Client: A tryptophan at the end of a largely hydrophobic strand stands out at this site on uracil-DNA glycosylase.

The target sequence is: MAPLSGEWLEALKGEFHQPYYAKLYKTVMQEYQTHKIFPPADDMFNAFHFTPLSQVKVVILGQDPYHNDGQAHGLCFSVKRDVEIPPSLVNIYQELHDDLGCYIPDNGYLEKWARQGVLMLNTVLTVRAHQANSHRGIGWEQFTDAAIGILNEQDRPIVFLLWEDRHR

My starting minibinder, 76 residues long, is: GSDTEYFGKLDNIEVSKKKGRLRMVARINPDNLESTDRLLKTLIKMLEESGKFSKEEIDNVKLFRRLVKLLVKKFR

Structure prediction before any mutation:
Amino acid sequence: MAPLSGEWLEALKGEFHQPYYAKLYKTVMQEYQTHKIFPPADDMFNAFHFTPLSQVKVVILGQDPYHNDGQAHGLCFSVKRDVEIPPSLVNIYQELHDDLGCYIPDNGYLEKWARQGVLMLNTVLTVRAHQANSHRGIGWEQFTDAAIGILNEQDRPIVFLLWEDRHR
Amino acid sequence: GSDTEYFGKLDNIEVSKKKGRLRMVARINPDNLESTDRLLKTLIKMLEESGKFSKEEIDNVKLFRRLVKLLVKKFR
Repeated sequence: MAPLSGEWLEALKGEFHQPYYAKLYKTVMQEYQTHKIFPPADDMFNAFHFTPLSQVKVVILGQDPYHNDGQAHGLCFSVKRDVEIPPSLVNIYQELHDDLGCYIPDNGYLEKWARQGVLMLNTVLTVRAHQANSHRGIGWEQFTDAAIGILNEQDRPIVFLLWEDRHR
Repeated sequence: GSDTEYFGKLDNIEVSKKKGRLRMVARINPDNLESTDRLLKTLIKMLEESGKFSKEEIDNVKLFRRLVKLLVKKFR
């Protein structure tokens, strides 16, 4: 597991001392040992790794990671470099190229967005294979709410995009 | 609270400032993505024409709109 580091670690380290986090950690570790869990443990905190706190300009909050094999890598709406670009992203990349002159990536890996200051954060950071929302309510929401609270206190403009489920 | 100045709500988009810093929250779903993109296009023009917002603030809203355009294509 790649731990938090740098600015995000400093900002969130108080969460690690909370009782809810101890329970969350134990639950997550047991889940990785007994089930197939996405993303891979090393990718769990990738949203924070790719977009340091001081660089966040836009936040998109997703729900939970992609639950199919080989897709999730810790950034919402992003898939790993070796995964074929979903048809929905092909059109989006072409639109961005036409509007902005950006190069269309070979895959759905959206790391370049993250490096431009887009924090692509799921509210729940893990999921069981093929079981959408399987880790809802285990404690991730409190952790990611703390991250949003930190962002809301930053001394700069930040724009939030909150993804809502269709049936909500 | 007391440090947050509410500027208004344009459908599913709320605009405010916290201690002079722009905050914008958009609540989106597959049903309102296209309308959100159109609202953002209009909002950016309004922000630019007002002269009351910094380049950084407007650039962040433009980056936000590019992300919404990406989502429109993803769910269409």

How do they meet?

Consultant: Every structure and outcome here is a model's prediction, and nothing is measured. That tryptophan is the target's Trp163, touched by the binder's Ile28, Pro30, Leu33, Leu71 and Phe75. The binder's third strand pairs through backbone hydrogen bonds with the target stretch from Ile158 to Glu164. Its second helix covers a hydrophobic target surface that includes Val58, Ile60, Phe77 and Trp113. Each trial is compared with the parent, meaning the best design so far.

Client: Is F64Y harmful or helpful to the complex?

Consultant: Harmful, by prediction. Phe64, on the binder's second helix, rests against the target's Val58, Val159 and Leu161. With tyrosine, no reliable bound arrangement emerges, so there are no new contacts to compare. The added hydroxyl may be costly to bury among these nonpolar side chains. Phe64 stays.

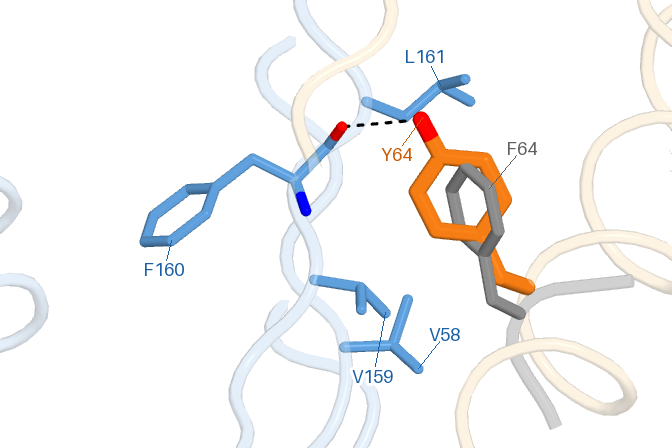
F64Y beside target Val58, Val159, Phe160 and Leu161, with the old side chain gray, the new one orange and target residues blue. Only one of the repeated predictions is pictured each time, with dashes for its possible hydrogen bonds; only those that persist from model to model count as bonds in the text.

Client: Will the target be bound less tightly after K19R?

Consultant: No, more tightly, as modelled. Lys19, in a binder loop, has no lasting contact with the target. Arginine forms a salt bridge with the target's Glu153 and a hydrogen bond to its backbone, probably because the broad guanidinium group can serve both. Although binder Arg66 loses touch with target Leu100, this variant becomes the parent.

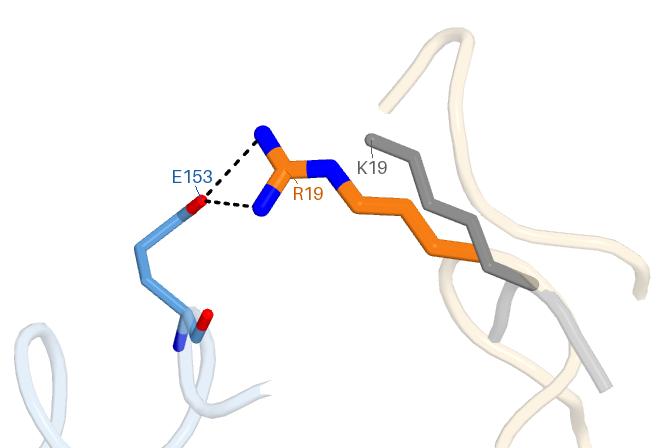
K19R beside target Glu153.

Client: Were the binder to carry F64I, how would it fare?

Consultant: Likely far worse than the parent. Isoleucine touches the same target residues, Val58, Val159 and Leu161, while binder Lys18 and Leu63 lose their contacts with target Asn152 and Lys57, respectively. Taken with the tyrosine result, this suggests that the position needs both the size and the wholly nonpolar character of a phenyl ring.

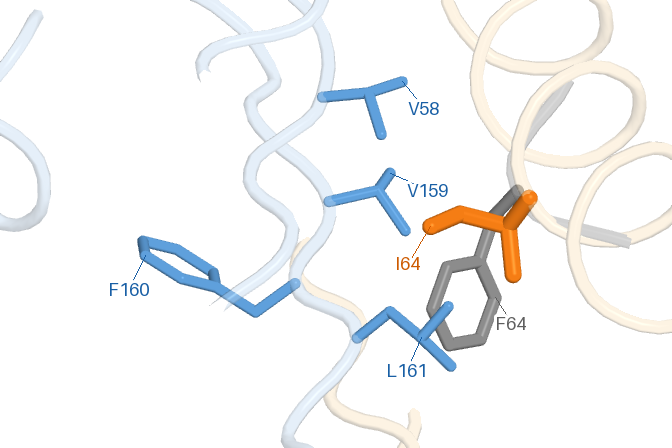
F64I among target Val58, Val159, Phe160 and Leu161.

Client: Would the R27F variant bind better or worse than the parent?

Consultant: Far worse, the prediction says. Arg27, on the binder's third strand, lies against target Leu162 and Glu164 and forms a salt bridge with the latter. Phenylalanine keeps the packing but cannot pair with the carboxylate, so the charge appears to be what matters.

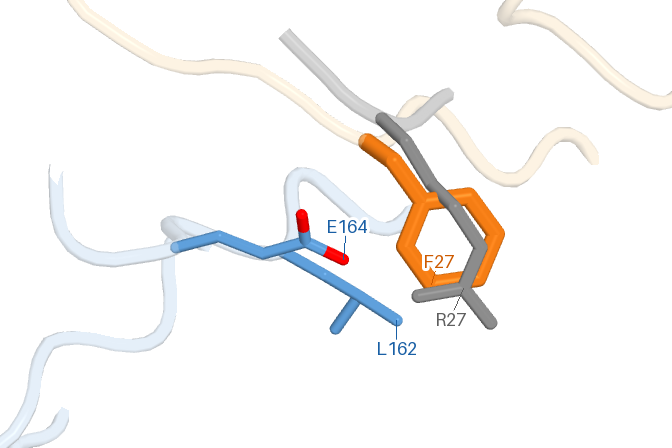
R27F beside target Leu162 and Glu164.

Client: Should I expect R23F to boost binding?

Consultant: No, expect a decline. Arg23, on the same strand, hydrogen-bonds to target Asn152 and to the backbone of Asn152, Gln154 and Arg156. Phenylalanine exchanges all this for contact with target Phe160. The binder also loses Lys18's salt bridge to target Glu153 and Leu22's backbone bond to target Ile158. Aromatic packing seems a poor substitute for that polar network.

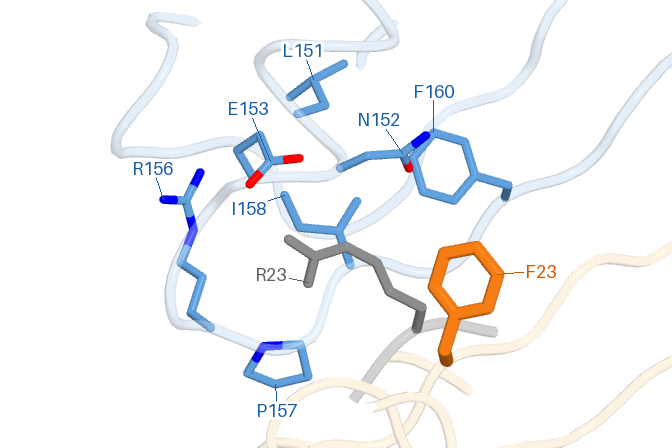
R23F with target Asn152, Glu153, Arg156, Ile158 and Phe160.

Client: Does A26L harm or help the complex?

Consultant: It is predicted to harm it greatly. Binder Ala26 sits within the paired strand, its backbone bonded to target Phe160 and Leu162. The leucine variant cannot be placed on the target with confidence. Crowding by the larger side chain is plausible, but there are no dependable contacts to confirm it.

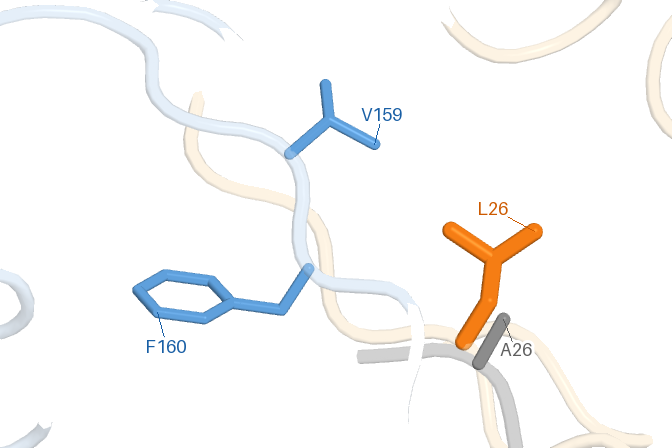
A26L beside target Val159 and Phe160.

Client: Will the target be held less tightly after R21N?

Consultant: No, tighter binding is predicted. Arg21, early in the binder's third strand, touches target Asp155, Arg156 and Pro157, with a salt bridge to Asp155. Asparagine gives up the bridge and the proline contact, but hydrogen-bonds to Asp155 and the backbone of Arg156. A short polar group may fit this target loop better than a long charged one. R21N joins K19R in the parent.

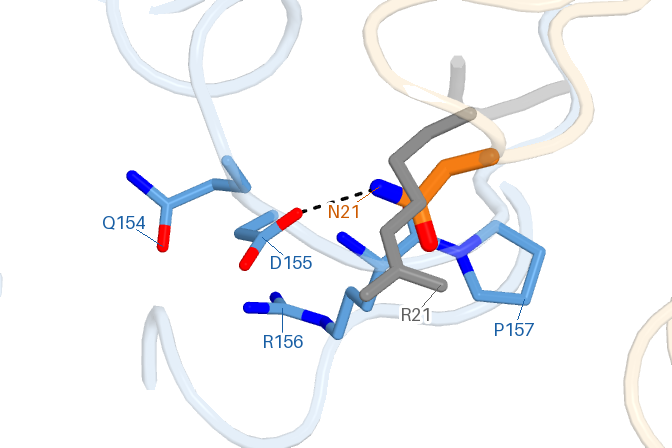
R21N with target Gln154, Asp155, Arg156 and Pro157.

Client: How would the binder fare with L33F?

Consultant: Likely worse than the parent. Leu33, on the binder's first helix, leans on target Trp163, and so does phenylalanine. The contacts do not explain the decline, but placing a ring beside a tryptophan evidently guarantees no gain.

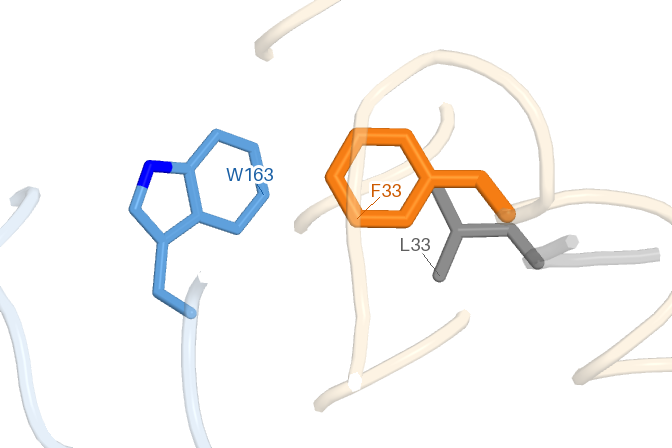
L33F beside target Trp163.

Client: Would the N60E variant bind better or worse?

Consultant: Worse, as computed. Asn60, on the binder's second helix, touches target Lys57 and hydrogen-bonds to the backbone of target Pro157. Glutamate touches both but loses the bond, and forms no salt bridge with the lysine. Packing also shifts further along the helix. The likely cost is that glutamate cannot donate a hydrogen bond to the proline's carbonyl.

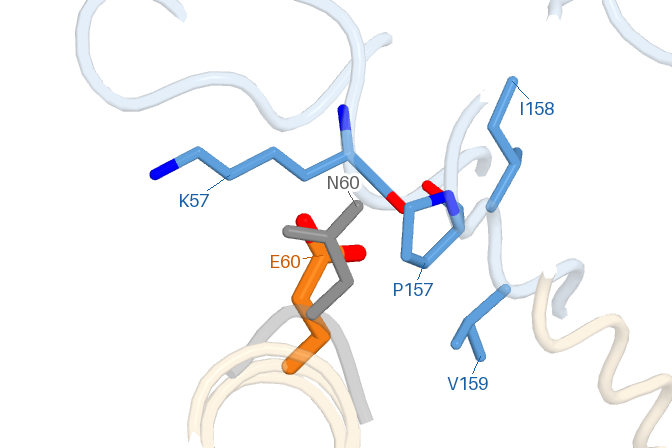
N60E with target Lys57, Pro157, Ile158 and Val159.

Client: Should I expect a boost from A26Y?

Consultant: No, expect a steep decline. Like alanine, tyrosine makes backbone bonds to target Phe160 and Leu162, and its ring adds no target contact. Binder Ile28 gains packing with target Leu162, but binder Val25 leaves target Phe160, and binder Asn21 loses its bond to target Arg156. Together with A26L, this suggests that bulk here disturbs how the strand sits.

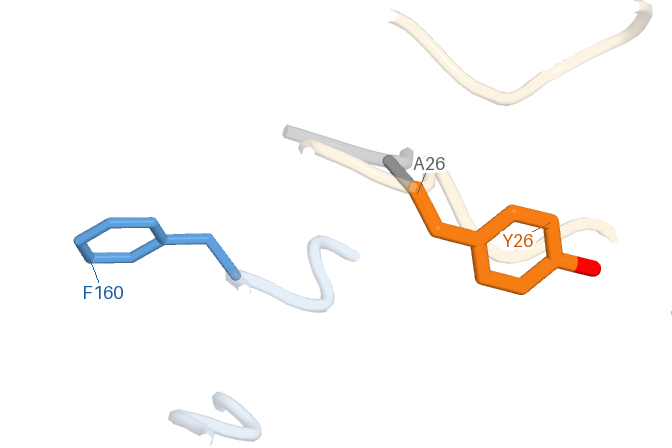
A26Y beside target Phe160.

Client: Is L67F harmful or helpful?

Consultant: Helpful, in the prediction. Leu67, on the binder's second helix, reaches only target Ile60. Phenylalanine keeps that contact and extends to target Leu110, Trp113, Val118 and Met120, apparently filling a hydrophobic pocket that leucine leaves partly empty. Nearby, binder Phe64 and Leu70 gain contact with target Phe160 and Leu110, respectively, and binder Lys74 hydrogen-bonds to the backbone of target Phe77. L67F is carried into the parent.

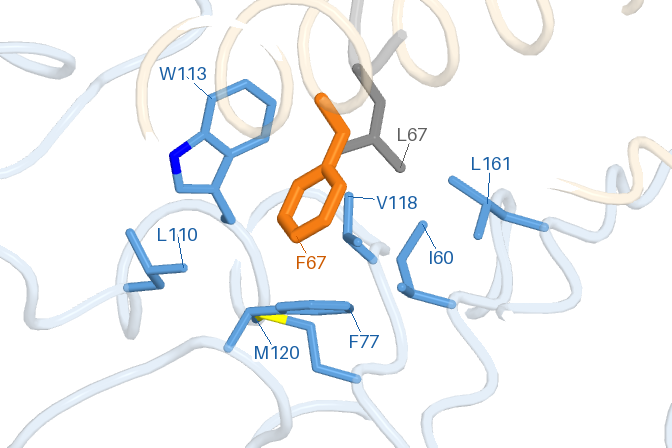
L67F among target Ile60, Leu110, Trp113, Val118 and Met120.

Client: Will binding be less tight after L63M?

Consultant: No, it is modelled as about equally tight. Binder Leu63, a helical turn from Phe67, touches target Lys57, Val58, Trp113 and Val118. Methionine keeps only the valines, which suggests that covering them with a nonpolar side chain is enough. The parent keeps leucine.

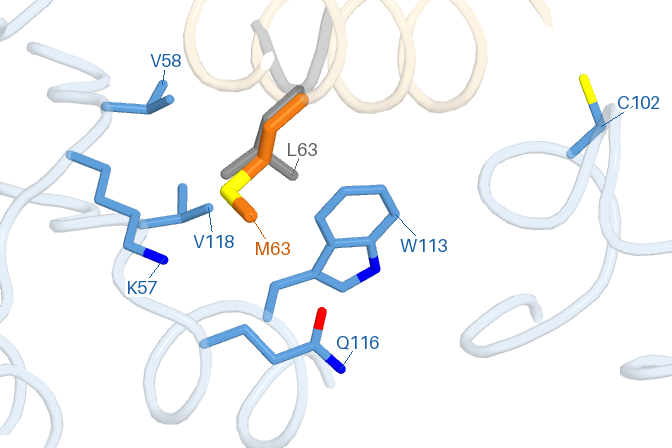
L63M with target Lys57, Val58, Trp113 and Val118.

Client: Were the binder to carry I28M, how would it compare?

Consultant: Likely on par with the parent. Either residue, late in the binder's third strand, lies against target Leu161 and Trp163 and makes backbone bonds to target Leu162 and Glu164. Among other shifts, binder Met24 gains a backbone bond to target Ile158, while binder Arg27 loses its salt bridge. These may offset each other, or that bridge may be only part of the R27F story. Ile28 stays.

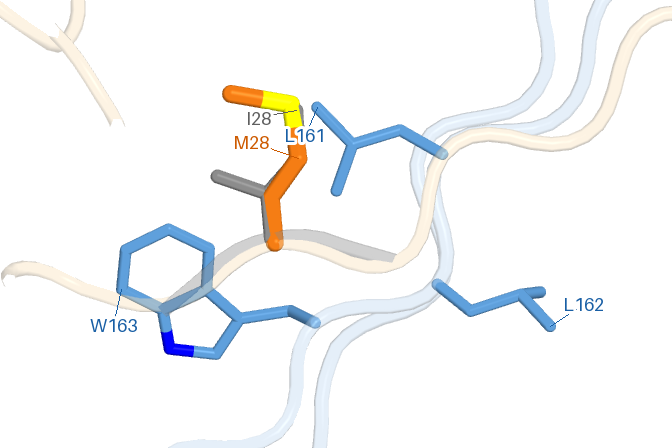
I28M beside target Leu161, Leu162 and Trp163.

Client: Would E57D bind better or worse than the parent?

Consultant: Neither; the prediction is about the same. Glu57, on the binder's second helix, touches target Pro157, as does the shorter aspartate. Contacts elsewhere come and go: binder Asp31 gains a salt bridge to target Arg166, for example, while binder Asn21 loses its bond to target Arg156. The acid's length seems unimportant, and the parent is unchanged.

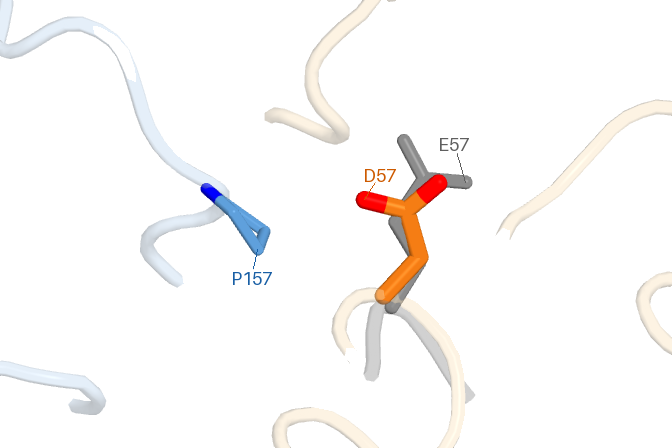
E57D beside target Pro157.

Client: Should I expect F67Y to boost binding?

Consultant: No, expect a decline. Tyrosine keeps most of the pocket contacts, trading target Leu110 for Phe77. Binder Lys74 loses its hydrogen bond to target Phe77, and binder Phe64 its contact with target Phe160. As at position 64, a hydroxyl probably suits the nonpolar surroundings poorly. Phe67 stays.

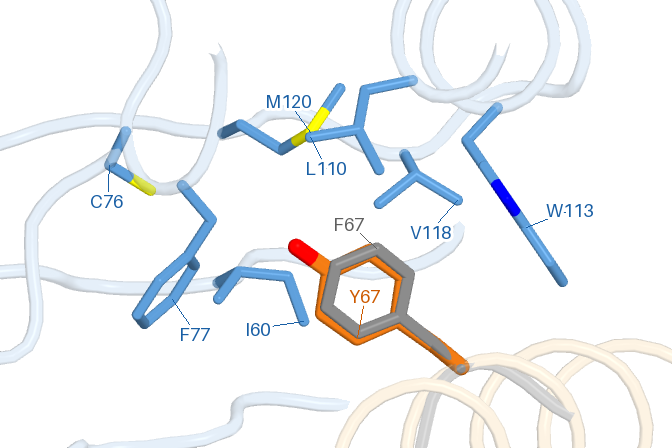
F67Y, with the old binder laid onto the new pose, among target Ile60, Phe77, Leu110, Trp113, Val118 and Met120.

Client: Which design is best overall?

Consultant: The one carrying K19R, R21N and L67F. It is predicted to bind far better than the start, and its interface is modelled with confidence.

Its sequence is: GSDTEYFGKLDNIEVSKKRGNLRMVARINPDNLESTDRLLKTLIKMLEESGKFSKEEIDNVKLFRRFVKLLVKKFR

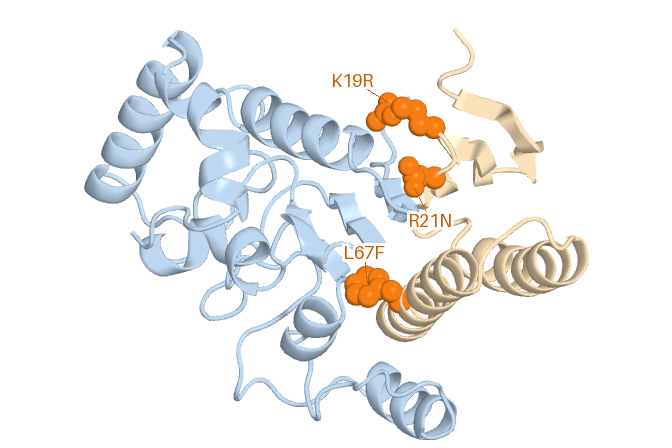
The whole final complex, with the target pale blue, the binder pale orange and the side chains that differ from the start as orange spheres.

Client: So what does this target want from a binder?

Consultant: The predictions favor a paired strand, a hydrophobic helix face and polar contacts with the target stretch from Asn152 to Pro157. On the binder's strand, they favor a small alanine at 26 and arginine at 27, facing target Glu164. On the second helix, they favor phenylalanine at 64 and 67. The polar contacts come from binder arginines at 19 and 23 and asparagines at 21 and 60. There is room for methionine at binder positions 28 and 63, and for aspartate at 57.

They argue against bulk at binder position 26, tyrosine at 64 or 67, isoleucine at 64, glutamate at 60, and phenylalanine in place of Arg23, Arg27 or the Leu33 that rests on target Trp163.